The surface that this nanobody covered in its starting model was made largely of strands and loops, with exposed aromatic and aliphatic side chains set among charged ones. It belongs to a DUF2187 domain-containing protein from Secundilactobacillus, and the sequence shown may be a single domain. All structures and binding effects described here were computed, not measured in a laboratory.

Target: MFVQKIMTGDFVKCSQDDQFKQPFFGRVCRVIGQQAVVEVLNFHFTDRQIVSTNDFYVTIPTKNLRRVKITKCQRPDLSS

Starting nanobody: QVQLQESGGGLVQAGGSLRLSCTYSGQTSGINMMGWFRQAPGKERETVATIFLSDGYTQYADAVKGRFTISRDNAKDTVYLEMNSLKPEDTAVYYCASFKILSEDEFELNWGQGTQVTVSS

Predicted structure:
């Protein structure tokens, strides 16, 4: 099985999780074994209750996460 | 490209209030959510409040519930964060952000420059 390595700071998509009805996007805050704590950044309206219940931080198995591309604002003076 | 401009930060005493503003412009088609985030010295940036642009539904971090209100003025393309009952632990740089889904595996995240909020005892 080919598994993408998920690291702290990665922006990710979660497509499969028992708690969420729809995919969501987030940022990996820390990795603990084969799980990651993910700050939920963009999510489907139908999942708003689970996001609120978890205070925007969910623990997801890394096998359910995929790194995604981030297109940033053109204002580079905020690069830190 | 989306341009975000924050304003309204400053120094305020504990228990006081501030209202932050974020005006968005440019290629804003496709933005599905906007939010306020904050970063205190030595800490990771964290979500404060979010708003869905489709129906105006809002959500808040536990630390700010009952004290902060996010809202949107559609006529002015502006999102606000009304902050009441401010505490020293609310001291941080506050960032406005917009979220746009570009494809199944790509999203656009735009940040403002940040505005400093300092709450003194």

Residues are numbered sequentially along each chain, not by an antibody scheme. Each trial changed the working design, the best nanobody up to that point, and was compared with it.

## Trial 1: F107L

Phe107, in the binder's CDR3, lay against the target's Phe11, Phe25, Val68 and Ile70, and its backbone hydrogen-bonded to that of Thr71. Replacing it with leucine was predicted to strengthen binding, and F107L entered the working design.

Leucine gave up the target's Phe11 and Val68 but kept Phe25 and Ile70, reached Asn42, and paired its backbone with both Lys69 and Thr71. The smaller hydrophobic side chain probably let the loop settle closer along the target's strand.

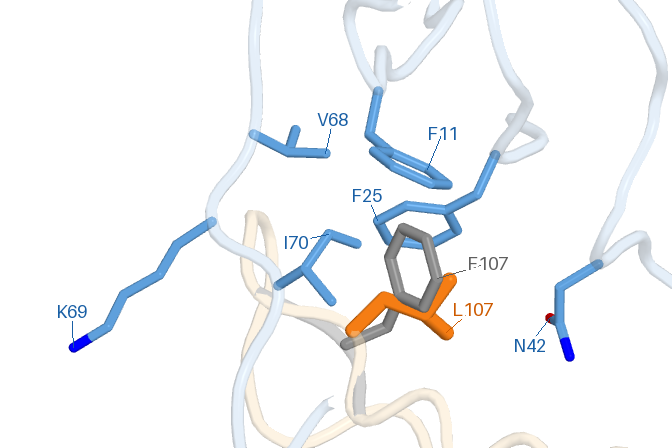
F107L, with the old side chain in gray, the new one in orange, and target residues including Phe25, Asn42 and Ile70 in blue. Each close-up shows one of several predicted models, with close polar atoms joined by dashes; the text counts only contacts that most of the models share.

## Trial 2: M33R

Met33 of CDR1 rested on the target's Asn42 and Phe43. With arginine there, predicted binding was about the same, so methionine stayed.

Arginine preserved both contacts and hydrogen-bonded to the backbone of the target's Leu41, while the binder's Asp55 gained a salt bridge to the target's Arg48. Its long aliphatic stem could apparently stand in for methionine, but the extra polar contacts brought no net benefit.

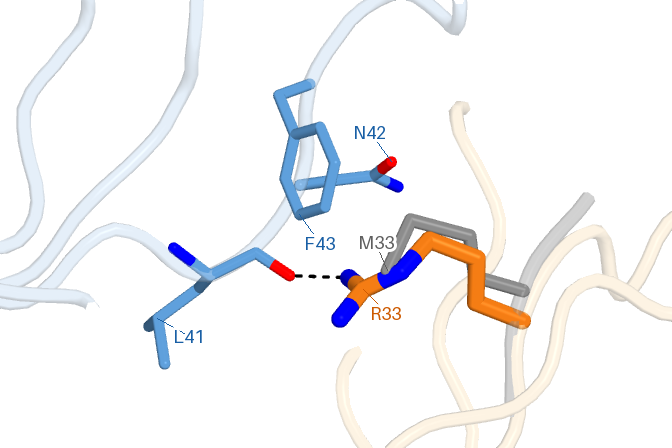
M33R beside the target's Leu41, Asn42 and Phe43.

## Trial 3: D105T

In CDR3, Asp105 formed salt bridges with the target's Lys13 and Arg66 and a backbone hydrogen bond with Lys69. The modelled interaction got weaker with threonine, and the change was dropped.

The backbone bond survived, but a neutral side chain could make neither salt bridge. The binder's Glu104 picked up the target's Lys13, seemingly too little to replace a carboxylate that engaged two positive charges.

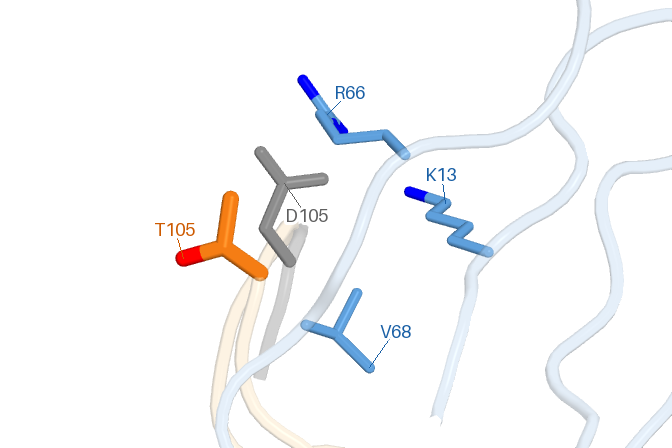
D105T near the target's Lys13, Arg66 and Val68.

## Trial 4: F52Y

This change added a hydroxyl to Phe52, a CDR2 residue packed against the target's Phe43 and Phe45. The variant was inferior by the score and was set aside.

Tyrosine kept the packing and hydrogen-bonded to the backbones of both target residues, so the contacts do not explain the loss. Possibly the longer side chain fitted less comfortably, or its new bonds did not repay the cost of stripping water from the hydroxyl.

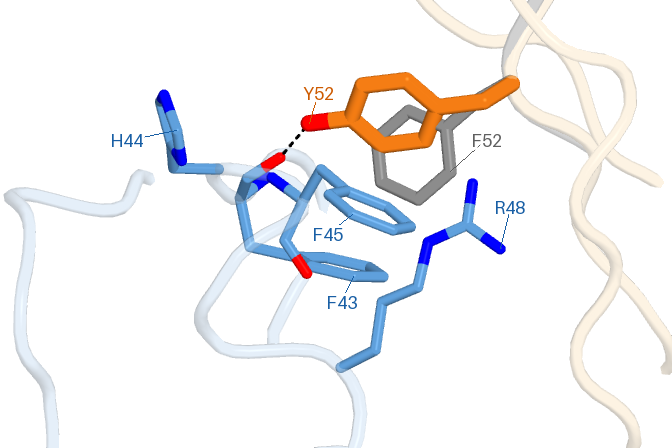
F52Y with the target's Phe43, His44, Phe45 and Arg48.

## Trial 5: M33I

Isoleucine was the next replacement for the binder's Met33, which touched the target's Asn42 and Phe43. The modelled interface was essentially unchanged in quality, and the working design kept methionine.

Isoleucine touched the same two residues, and the binder's Phe52 and Asp55 gained contacts with the target's Arg48. Branching was evidently tolerable in a side chain that still covered this patch.

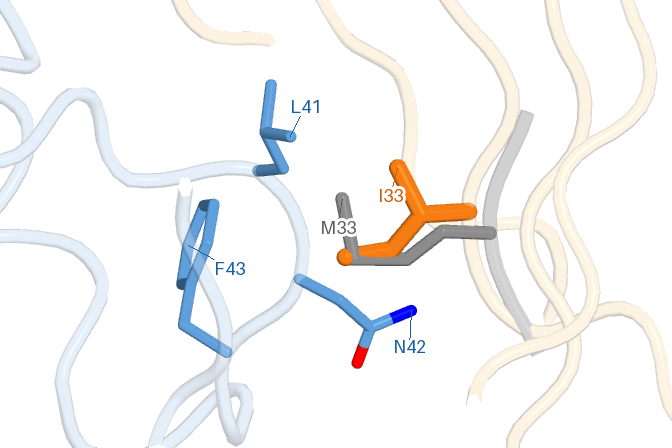
M33I alongside the target's Leu41, Asn42 and Phe43.

## Trial 6: M33V

Valine, one carbon smaller than isoleucine, then took the place of the binder's Met33 over the target's Asn42 and Phe43. This variant was expected to be a weaker binder and was not retained.

Valine touched the target's Asn42 but fell short of Phe43. The binder's Phe99 and Leu107 also lost the target's Asn42, and its Phe52 lost the target's Phe45. Since methionine, arginine and isoleucine all reached Phe43, insufficient length was the likely fault.

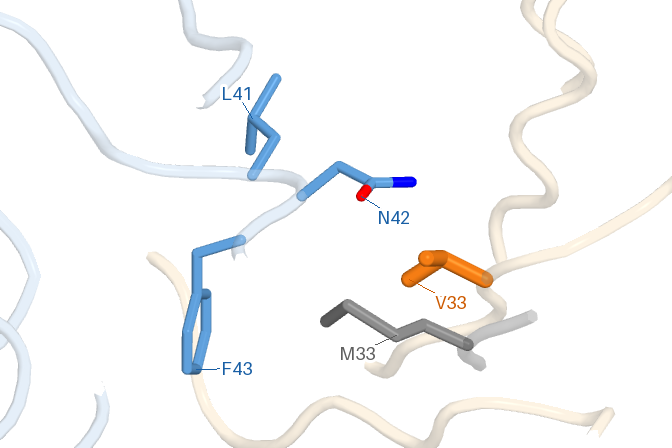
M33V next to the target's Leu41, Asn42 and Phe43.

## Trial 7: E108W

Glu108 of CDR3 leaned on the target's Lys72. When it became tryptophan, the modelled interface deteriorated, so glutamate remained.

Tryptophan packed against the target's Thr71 and Lys72 and hydrogen-bonded to the Thr71 backbone. These added contacts do not account for the result, although an acid may simply suit the neighboring lysine better than a bulky ring does.

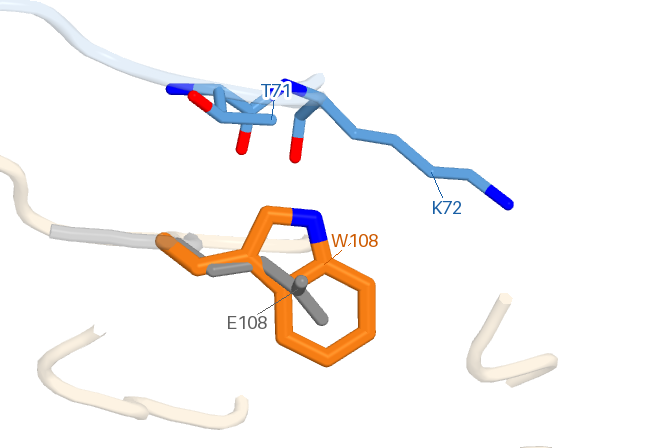
E108W with the target's Thr71 and Lys72.

## Trial 8: M33F+E104D+E106T

The binder's Met33 sat on the target's Asn42 and Phe43. In CDR3, the backbone of Glu104 hydrogen-bonded to the target's Lys13, while Glu106 touched the target's Lys69 and hydrogen-bonded to Thr71. Together, the three changes were predicted to weaken binding greatly, and none was kept.

The complex could not be modelled with confidence, leaving no contacts to interpret. A rigid ring might have crowded position 33, but this trial could not separate that from the shortening of two CDR3 side chains.

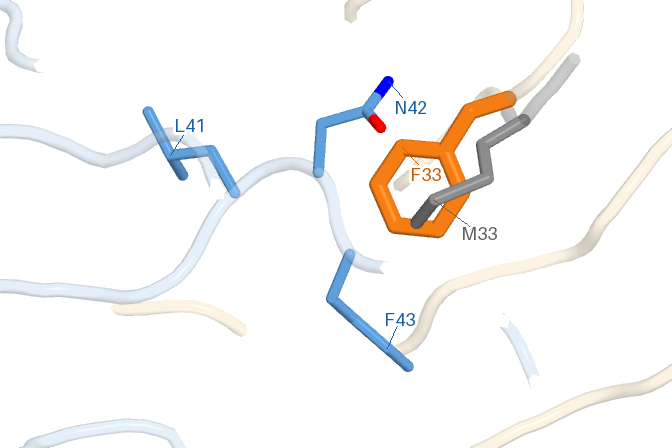
The M33F change and the target's Leu41, Asn42 and Phe43.

## Trial 9: L109D

Leu109, toward the end of CDR3, made a hydrophobic contact with the target's Ile70. The aspartate variant was far inferior by the score and was discarded.

No reliable binding arrangement emerged. Because this was a single change, it marked position 109 as sensitive, most likely because a carboxylate is costly to bury against a nonpolar side chain.

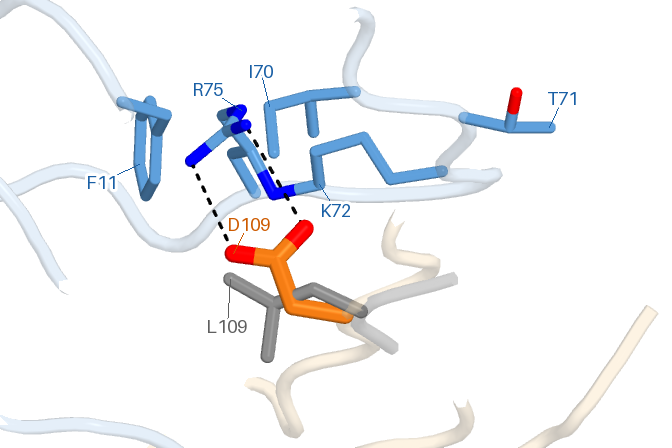
L109D among target residues including Phe11, Ile70 and Thr71.

## Trial 10: L107M

The binder's Leu107, nestled against the target's Phe25, Asn42 and Ile70, was exchanged for methionine. This was predicted to weaken binding, and leucine stayed.

Methionine maintained the backbone pairing and the contacts with the target's Phe25 and Ile70, but missed Asn42, as phenylalanine had. Hydrophobicity alone thus seemed insufficient, and leucine's compact, branched shape probably fitted best of the three.

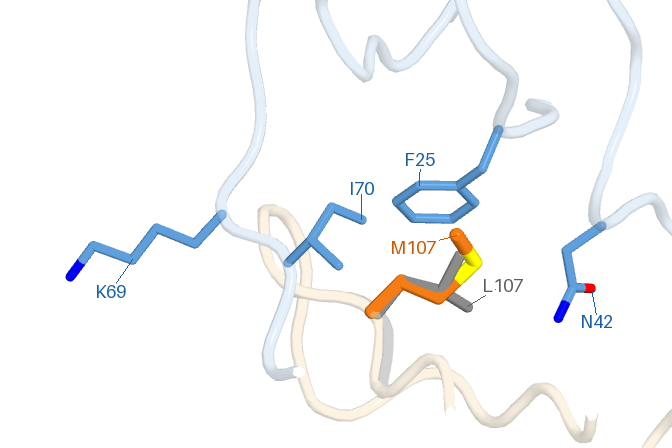
L107M with the target's Phe25, Asn42, Lys69 and Ile70.

## Trial 11: N32E+M33R+I101P

In CDR1, Asn32 hydrogen-bonded to the target's Asn42, and Met33 touched the target's Asn42 and Phe43. Ile101 of CDR3 packed on the target's Phe25. With all three replaced, the modelled interaction got stronger, and this variant became the working design.

Glu32 kept the bond to the target's Asn42. Arg33 hydrogen-bonded to the target's Asn42 and the Leu41 backbone while resting on Phe43. Pro101 left the target's Phe25 and only grazed Asn42, though it may have stiffened the loop. As in trial 2, the binder's Asp55 gained a salt bridge to the target's Arg48. M33R alone had made no difference, so the gain presumably involved one or both of the other changes, perhaps in concert with it.

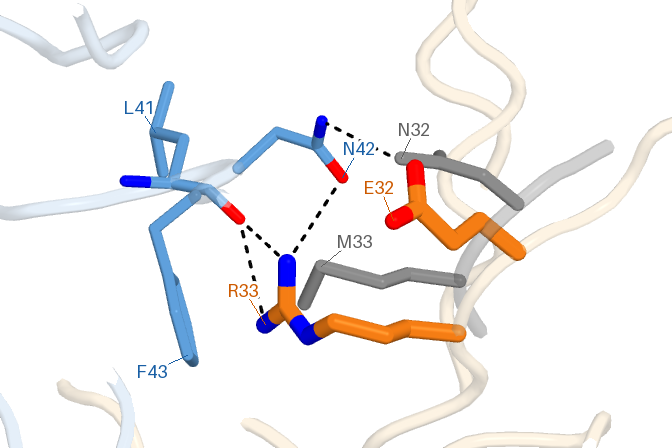
M33R and N32E by the target's Leu41, Asn42 and Phe43.

## Trial 12: F52D

The binder's Phe52 now touched the target's Phe43, Phe45 and Arg48. Substituting aspartate gave what was expected to be a stronger binder, and F52D was carried forward.

The aromatic packing gave way to a salt bridge with the target's Arg48, which the binder's Asp55 also engaged. Farther away, the binder's Leu109 gained contact with the target's Phe11. Taken with the tyrosine result, this suggested that a short acid matched to the arginine was worth more here than a large ring.

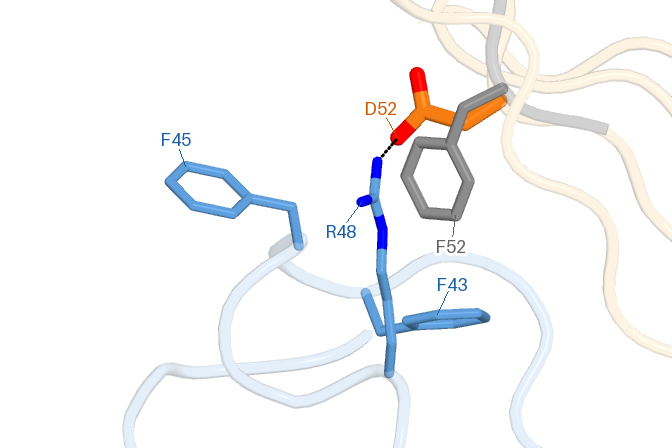
F52D with the target's Phe43, Phe45 and Arg48.

## Trial 13: R33M+Y57V+N110R

The binder's Arg33 hydrogen-bonded to the target's Asn42 and the Phe43 backbone. Tyr57 in CDR2 lay against the target's Arg48, and Asn110 in CDR3 against the target's Cys73. The modelled interface deteriorated sharply under these three changes, and they were rejected.

Met33 offered packing without hydrogen bonds, Val57 still touched the target's Arg48, and Arg110 merely brushed the target's Lys72 and Gln74. The binder's Asp52 and Asp55 both lost their salt bridges to the target's Arg48. That disruption plausibly mattered, but it could not be assigned to any one change.

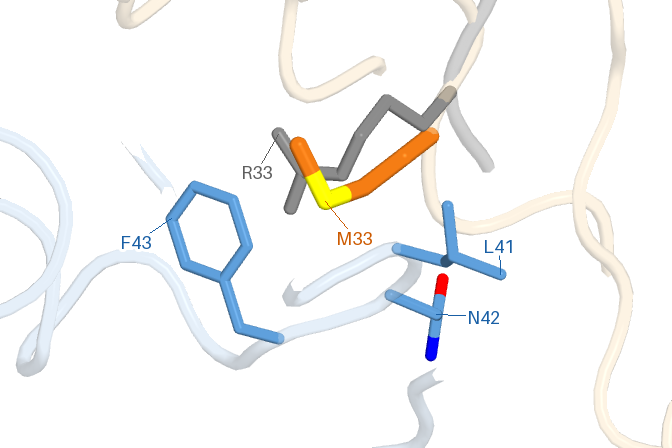
The R33M change near the target's Leu41, Asn42 and Phe43.

## Trial 14: F99I+E104D+E106T

All three positions lay in CDR3. Phe99 covered the target's Leu41 and Asn42, Glu104 bonded through its backbone to the target's Lys13, and Glu106 contacted the target's Lys69 and Thr71. Predicted binding held roughly level, and the working design was left as it was.

Ile99 retained only the target's Asn42, Asp104 kept the backbone bond, and Thr106 made only faint contacts. The lost interactions seemed dispensable, unless opposing effects cancelled. Tolerance of E104D+E106T here cast suspicion on M33F in trial 8, although the surrounding design differed.

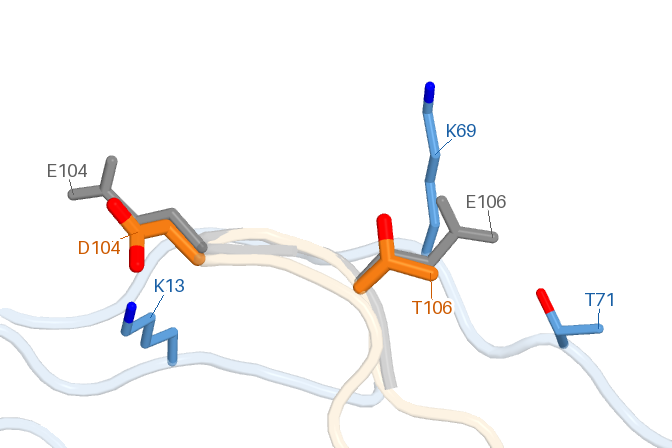
E106T and E104D with the target's Lys13, Lys69 and Thr71.

## Trial 15: E104D

The binder's Glu104, whose backbone hydrogen-bonded to the target's Lys13, was shortened to aspartate on its own. The variant was comparable by the score and was not adopted.

Asp104 kept that bond and formed salt bridges with the target's Lys13 and Arg66, but the binder's Asp105 lost its bridge to Lys13. The neighboring acids appeared to share the same partners, with one gaining at the other's expense.

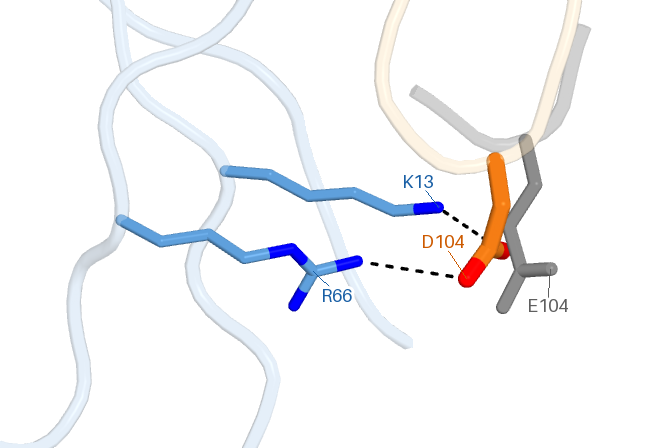
E104D beside the target's Lys13 and Arg66.

## Trial 16: R33S+D55Y+Y57G

The binder's Arg33 engaged the target's Asn42 and Phe43. In CDR2, Asp55 formed a salt bridge with the target's Arg48, and Tyr57 packed against that same arginine. The modelled interaction got weaker with this combination, which was not kept.

Ser33 bonded only to the target's Asn42, while Tyr55 rested on the target's Phe45 and Gly57 scarcely reached it. The binder's Asp52 lost its salt bridge too, and its Gln59 lost hydrogen bonds to the target's Arg48 and Ser52. Dismantling the network around Arg48 and shortening residue 33 were both plausible causes.

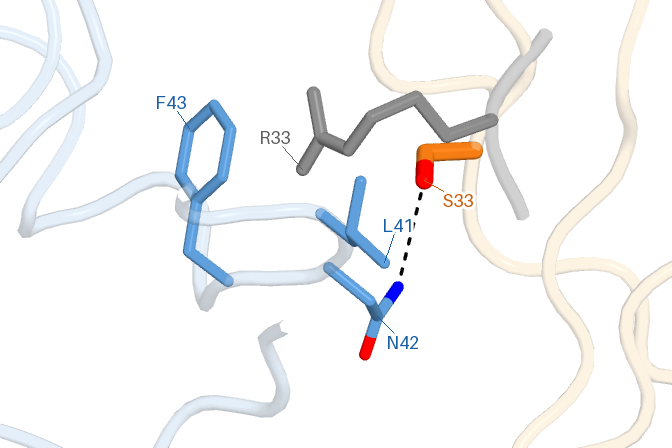
The R33S change with the target's Leu41, Asn42 and Phe43.

## The resulting design

The best design overall came from trial 12 and carried N32E+M33R+F52D+I101P+F107L. It was expected to be a much stronger binder than the starting nanobody, with moderate confidence in the modelled interface.

Final nanobody: QVQLQESGGGLVQAGGSLRLSCTYSGQTSGIERMGWFRQAPGKERETVATIDLSDGYTQYADAVKGRFTISRDNAKDTVYLEMNSLKPEDTAVYYCASFKPLSEDELELNWGQGTQVTVSS

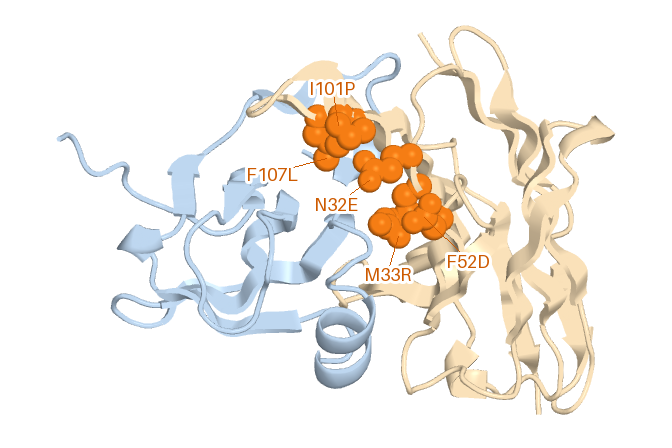
The final complex, with the target in pale blue, the binder in pale orange, and side chains that differ from the start as orange spheres.

## What the target wants

The predictions favored a CDR3 that paired its backbone with the target's Lys69 and Thr71 and presented hydrophobic side chains to Phe11, Phe25 and Ile70. Leucine was preferred to phenylalanine or methionine at binder position 107, and leucine at 109 fared far better than aspartate.

They also favored acids facing the target's positive charges: the binder's Asp105 at Lys13 and Arg66, and its Asp52 at Arg48, accompanied by Asp55, Tyr57 and Gln59. Binder position 33 called for enough length to reach the target's Phe43. The final design used arginine there, adopted together with Glu32 and Pro101.

The changes to avoid, by these predictions, were a negative charge at binder position 109, a neutral replacement such as threonine at 105, valine at 33, tyrosine at 52, tryptophan at 108, and combinations that broke up the contacts around the target's Arg48.